Student: The target is the pyrroloquinoline quinone biosynthesis peptide chaperone PqqD from Terrabacteria group bacterium ANGP1.

Target sequence: MSGHDPTQDGRPKLRASVKMRYDPVRKRFVLLLPEKAVLLSETAAEILQLCDGGSTVAELIADLERKYPTAELRADVVEFLSQAVSKRWVEWVLPA

Starting minibinder: HVLEVTVEIGGQTYTIYVMSLDEEPDEVQVMVIPEGAESPDETLAVDLDLRLLLAGNYDELKRRAIEENPRFRDFLEENFDLLIEAARRWLDEQ

Co-folded model of the target and the binder:
């Protein structure tokens, strides 16, 4: 059994305590946490919208690469997701 | 701090969120979302100037909110007090 690495096998999911709401004045999504609101970049919002617990990181990156074929996304997406998990925005849904 | 309150207006439930998007805010953000909203077009978002809010100049706040959100004029004319109540509660909880 290989070692457990959530960036390889995990499926990122927005935590239930965290909500995304669209702000039509700023034309950006806002992340609503119990303690603060964070205005999301368009890229951050697109990543978090794919964090439904149903896609691996690789599948999420592949979806984004189809939409943005000239961008080098993998390292940035992995780093963003690592930060989002550390901030308790996202959790890993792991294989059983 | 994000304040979340639920209100009923004419049989429709709305959720009001009050927050600040800045660490040193000059505005308070208020979002009003009807229950069952399926589109961003159903969301009302209002920025309330903090100096006007603290001074109690609600008439000017309402005028600006309507100017920025003309689609919501009737709602704001009738219900702006609810947004102010939520915003002042948010201030008290800071």
């Amino acid at each position: 059994m290989s070692g457990h690495d959530p960036t390889q096998d995990g499926r990122p999911k927005l935590r239930a305590s965290v909500k995304m709401r669209y702000d039509p004045v700023r034309k950006r999504f806002v992340l609503l946490l119990p303690e603060k609101a964070v205005l999301l970049s368009e890229t951050a919002a697109e990543i978090l919208q794919l964090c439904d617990g149903g896609s691996t990181v690789a599948e999420l990156i592949a979806d984004l690469e189809r939409k943005y074929p000239t961008a080098e996304l993998r390292a940035d997406v992995v780093e963003f997701l690592s930060q989002a998990v550390s901030k308790r925005w996202v959790e890993w849904v792991l294989p059983a | 701090h994000v304040l979340e309150v639920t209100v009923e207006i004419g049989g429709q439930t709305y959720t009001i969120y009050v927050m600040s998007l800045d660490e040193e805010p000059d505005e308070v953000q208020v979002m009003v979302i009807p229950e069952g909203a399926e589109s961003p077009d159903e969301t009302l978002a209002v920025d309330l100037d903090l100096r006007l809010l603290l001074a109690g100049n609600y008439d000017e706040l309402k005028r600006r909110a309507i100017e920025e959100n003309p689609r919501f004029r009737d709602f704001l004319e009738e219900n702006f007090d609810l947004l102010i109540e939520a915003a002042r509660r948010w201030l008290d909880e800071q």

Tutor: All the structures and effects we discuss are computed predictions of the interface, not measurements.

Student: The first step is V2D/I33S/T43W. In the binder, V2 rests against target K36 and A37, I33 against target R21, and T43 against target P24. What happens?

Tutor: The design ranks far lower, and the model cannot place it reliably. Two nonpolar contacts turn polar while a third residue grows bulky, and any of these could be responsible. The start remains the baseline.

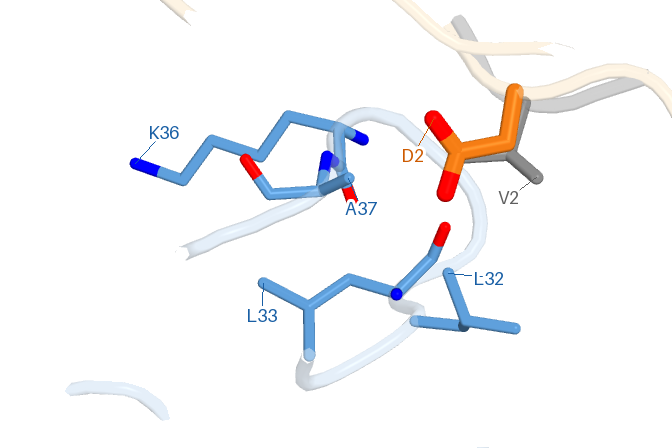
V2D laid onto the earlier pose near target L32, K36 and A37, with the old side chain gray, the new one orange and target residues blue. The close-ups each come from a single predicted structure, whose polar contacts are dashed; the text counts only contacts that most of the models share.

Student: What about Y17L/E27V/Q29M? Binder Y17 hydrogen-bonds to target R21 and lies against it and L32. Binder E27 forms a salt bridge with target R26, which Q29 also touches.

Tutor: This is predicted to weaken binding, and no dependable pose emerges. Removing polar partners from two target arginines may be the cost. The baseline stays.

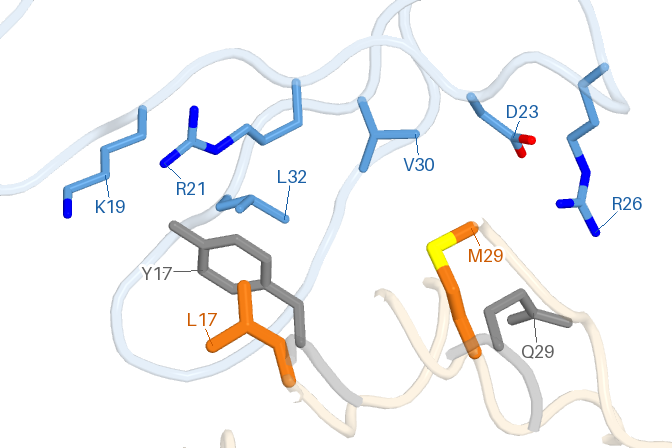
Y17L and Q29M beside target R21, D23, R26 and L32.

Student: And P40H? That loop proline touches target Y22.

Tutor: It ranks higher and becomes the baseline. H40 keeps the contact with target Y22 and also reaches F29. Its flat ring probably suits these aromatic neighbors and extends farther than proline can.

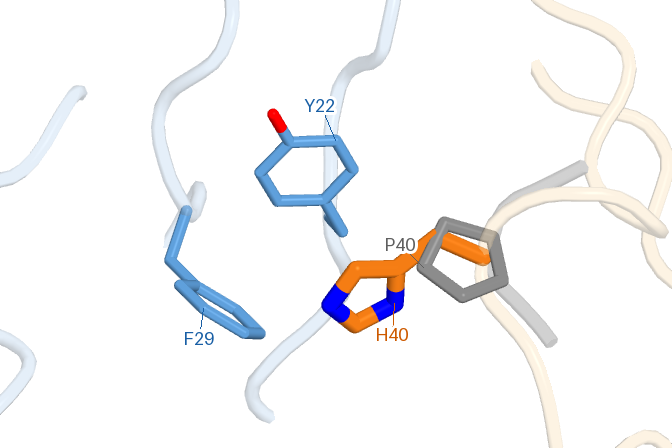
P40H with target Y22 and F29.

Student: How does I33A fare? I33, in the binder's third strand, leans on target R21.

Tutor: The design is less likely to bind, by the model, so I33 stays. Alanine only grazes target R21. Although binder A37 gains a backbone hydrogen bond to that arginine, Y17 loses its hold on it, T43 leaves target P24, and binder D47 nears the like-charged target D23. Isoleucine's bulk may keep the arginine positioned for Y17.

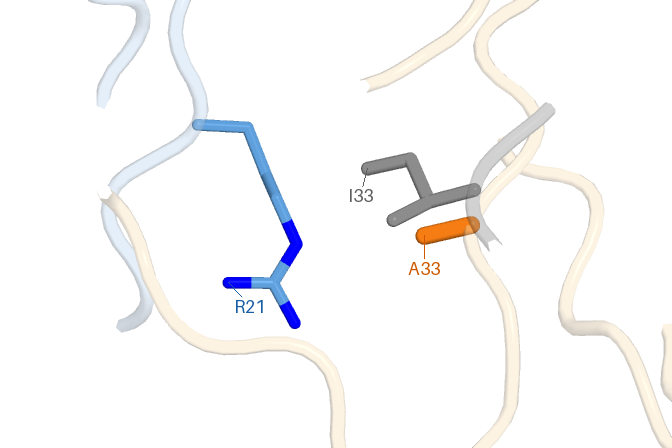
I33A next to target R21.

Student: Next is L21Y, in a binder loop that contacts target R26, V30 and A37.

Tutor: That edit is predicted to strengthen binding, and it is carried forward. Y21 retains those contacts, reaches target L39 and hydrogen-bonds to target D23. Binder E24 also gains a salt bridge with target R26. Tyrosine seems to suit a mixed site, offering its ring to the nonpolar residues and its hydroxyl to the aspartate.

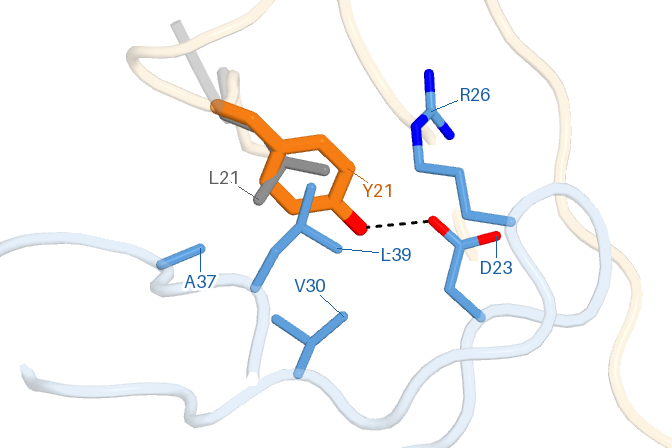
L21Y among target D23, R26, V30, A37 and L39.

Student: What does Q29N do? In this baseline, binder Q29 only brushes target R26.

Tutor: It ranks lower, so Q29 stays. The shorter asparagine actually gains a hydrogen bond to target R26, so the contacts don't explain the loss. A new hydrogen bond is no guarantee of improvement.

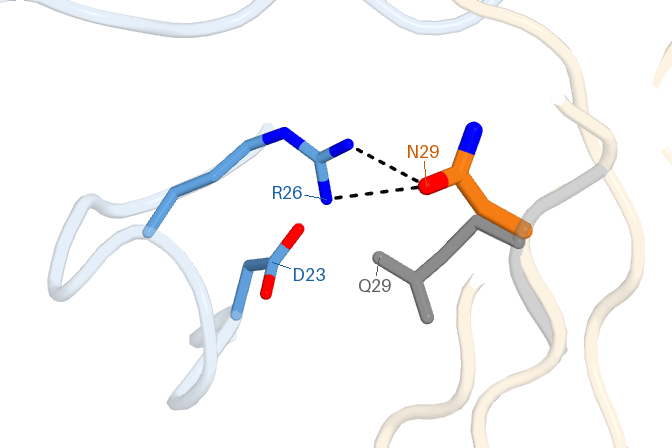
Q29N near target D23 and R26.

Student: Consider Y17M. That second-strand tyrosine still hydrogen-bonds to target R21 and contacts both it and L32.

Tutor: Predicted binding weakens sharply, and the baseline keeps Y17. Methionine holds on to target L32 but loses R21 altogether. This single edit suggests that nonpolar contact alone is not enough here: tyrosine also gives the arginine a flat face and a hydrogen-bond partner.

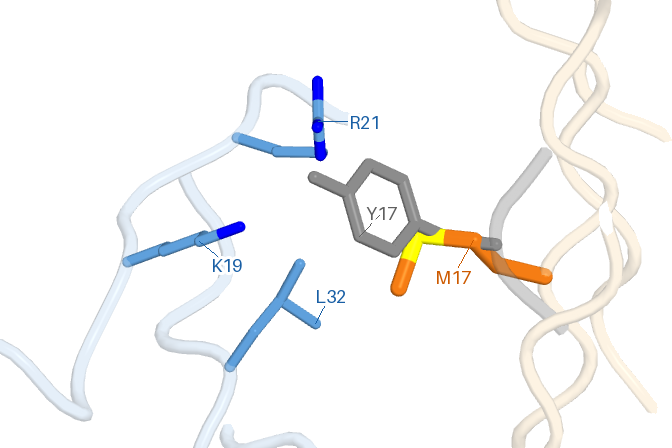
Y17M with target K19, R21 and L32.

Student: What about Q29H/M31N/H40E? Binder Q29 skims target R26, M31 lies against target D23, and H40 meets target Y22 and F29.

Tutor: Together they rank much lower, with no trustworthy pose, and are dropped. Glutamate may be a poor neighbor for the aromatic pair, and asparagine offers less surface than methionine, but we can't separate the three effects.

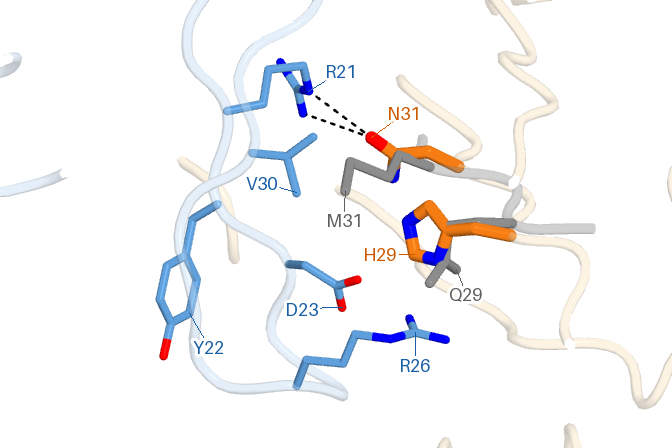
M31N and Q29H near target R21, D23 and R26.

Student: And Y21R? Binder Y21 hydrogen-bonds to target D23 and touches R26, V30, A37 and L39.

Tutor: By the model, this design is far less likely to bind, and its placement is uncertain. Arginine could in principle pair with target D23, but it probably brings positive charge too near target R26 and into a largely nonpolar patch. Y21 stays.

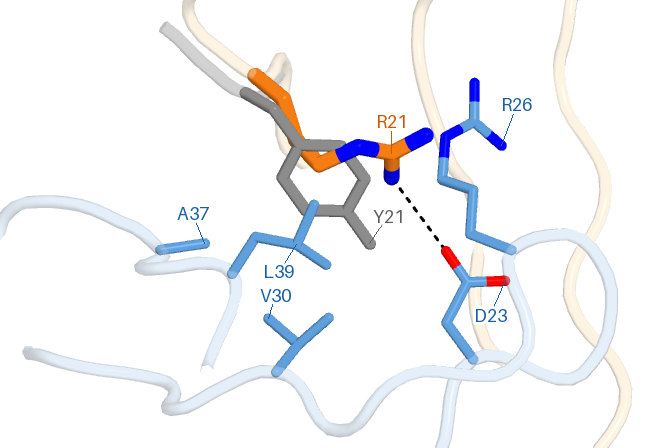
Y21R with target D23, R26, V30, A37 and L39.

Student: How about D41S, at a binder loop position with no lasting contact with the target?

Tutor: The ranking is essentially unchanged. Serine doesn't engage the target either, so the lost charge seems to matter little. The baseline keeps D41.

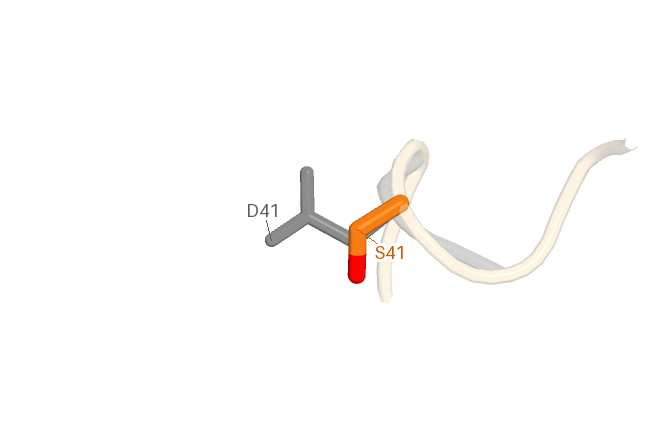
D41S, with no target residue close enough to be drawn.

Student: Take V2I/E4I/H40N. Binder V2 touches target K36 and A37, E4 forms a salt bridge with target K19, and H40 sits against target Y22 and F29.

Tutor: The set is predicted to diminish binding greatly and is not kept. I2 trades target A37 for L32, I4 loses the salt bridge, and N40 reaches only target Y22. Binder Y17 also stops lying against target R21. The lost charge pair and ring contacts are all plausible causes.

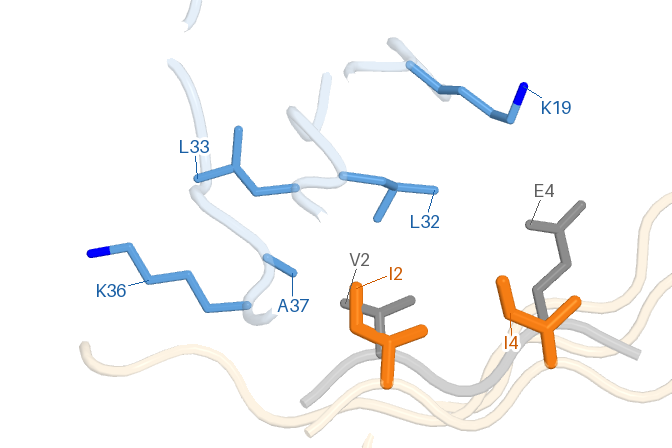
V2I and E4I near target K19, L32, K36 and A37.

Student: What happens with M19F/D26G/R51E? Binder M19, in the second strand, contacts target L32 and A37. Binder D26, in a loop, and R51, in a helix, have no consistent target partners.

Tutor: The combination is predicted to boost binding, and all three edits enter the baseline. F19 touches the same two residues, while G26 and E51 stay out of contact. Binder V2 gains target L32, and E27 loses its salt bridge to target R26. A rigid ring may fill the nonpolar patch better, but loop flexibility or overall charge could also contribute, so F19 can't take sole credit.

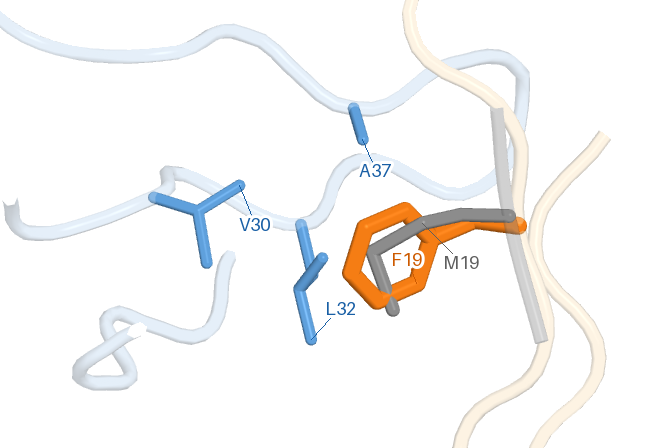
M19F beside target V30, L32 and A37.

Student: Then E4L/Y21G/Q29D? Binder E4 pairs with target K19, and Y21 spans target D23, R26, V30, A37 and L39. Binder Q29, like Y21, now hydrogen-bonds to target D23.

Tutor: This ranks far below the baseline, and the model settles on no reliable pose. The edits remove a charge pair, strip away a large ring and put an acid near target D23. Each could hurt, and none is kept.

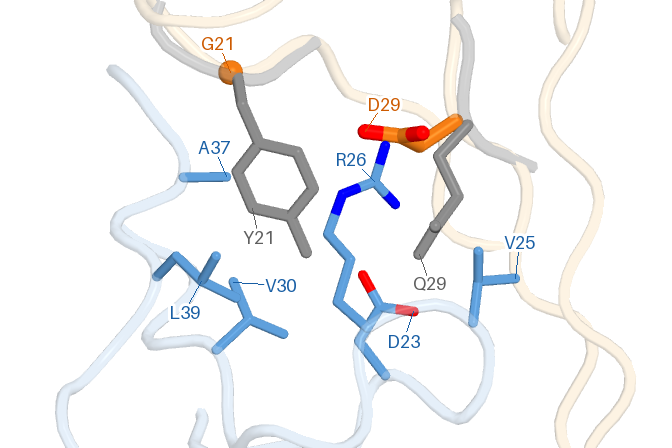
Y21G and Q29D laid onto the earlier pose near target D23, R26, V30 and L39.

Student: What about T43I, where the binder's loop touches target P24?

Tutor: Predicted binding stays about level. Isoleucine keeps target P24 and adds Y22, but the extra contact brings no clear gain. The baseline retains T43.

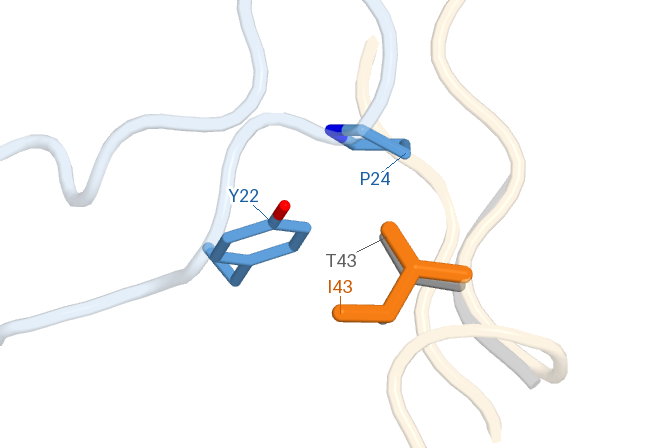
T43I with target Y22 and P24.

Student: And Y17Q/E24V/D47P? Binder Y17 hydrogen-bonds to target R21 and rests on it and L32. Binder E24 and D47 both form salt bridges with target R26.

Tutor: The model finds this much less likely to bind, so the baseline stands. Q17 keeps the hydrogen bond but loses the ring's packing. V24 merely touches target R26, and P47 touches target V25 instead. Binder E27 regains its bridge to target R26, but V2 loses target L32 and a backbone hydrogen bond to P34, and Q29 loses target D23. The missing ring and acids are likely factors, as is proline's disruption of a strand.

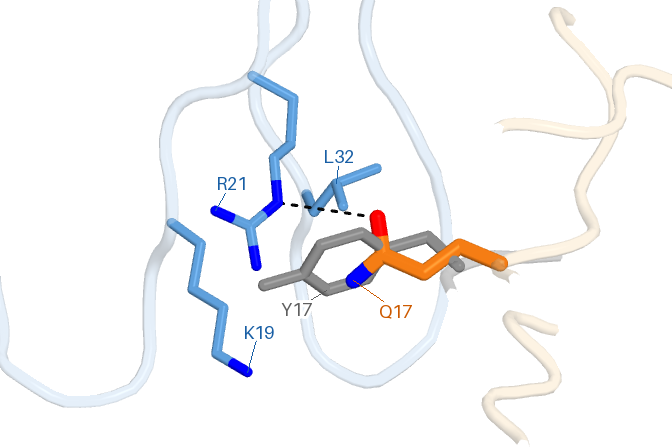
Y17Q with target K19, R21 and L32.

Student: How does H1S/T43I/E93Q do? Binder H1 makes a backbone hydrogen bond with target E35, T43 touches target P24, and the helix residue E93 has no regular target contact.

Tutor: It ranks about even with the baseline, which stays. S1 preserves the bond, presumably because it needs only the backbone. I43 again adds target Y22, Q93 remains unengaged, and binder E27 recovers its bridge to target R26, all without clear benefit.

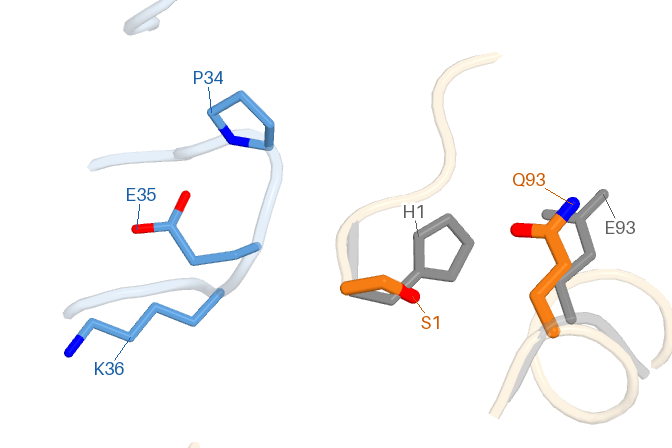
H1S and E93Q, with target P34, E35 and K36 drawn.

Student: What about Q29T? Binder Q29 hydrogen-bonds to target D23.

Tutor: Predicted binding hardly changes, and Q29 stays. Threonine loses that bond and only glances off target R26, suggesting the bond is dispensable.

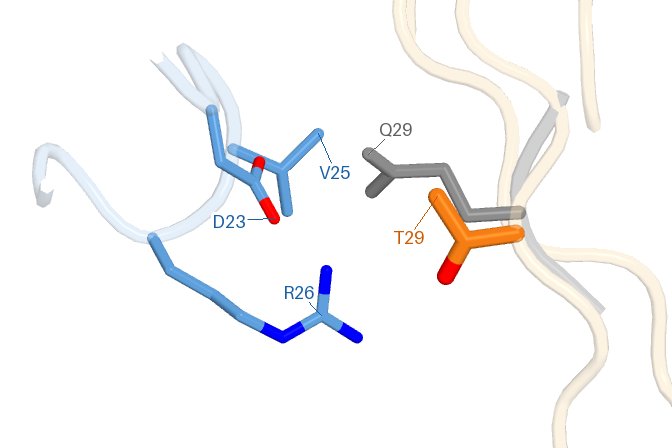
Q29T near target D23, V25 and R26.

Student: Which design comes out best overall?

Tutor: The one carrying M19F/L21Y/D26G/P40H/R51E. It ranks far above the start, and its interface is predicted with confidence.

Final minibinder: HVLEVTVEIGGQTYTIYVFSYDEEPGEVQVMVIPEGAESHDETLAVDLDLELLLAGNYDELKRRAIEENPRFRDFLEENFDLLIEAARRWLDEQ

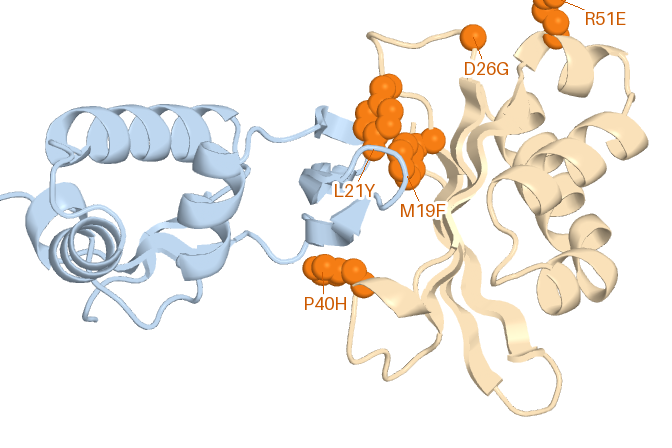
The final complex, with the target pale blue, the binder pale orange and side chains that differ from the start as orange spheres.

Student: So what does this target want from a binder?

Tutor: The predictions favor rings and nonpolar bulk against its strands. Single edits give the clearest evidence: binder Y17 against target R21 and L32, I33 supporting that same arginine, Y21 joining target D23 to the patch at V30, A37 and L39, and H40 against target Y22 and F29. Binder F19 also appears to suit target L32 and A37, though it was never tried alone.

Around these, the favored design keeps acids facing target bases: binder E4 with K19, and E24 and D47 with R26. That evidence is weaker, since they were only replaced alongside other edits. Binder positions 1, 41, 43 and 93 tolerate the substitutions tried, and 29 accepts threonine but fares worse with asparagine.

The predictions argue against removing the ring at binder position 17, shrinking 33 to alanine or putting a positive charge at 21, and against assuming that an extra contact makes a better design.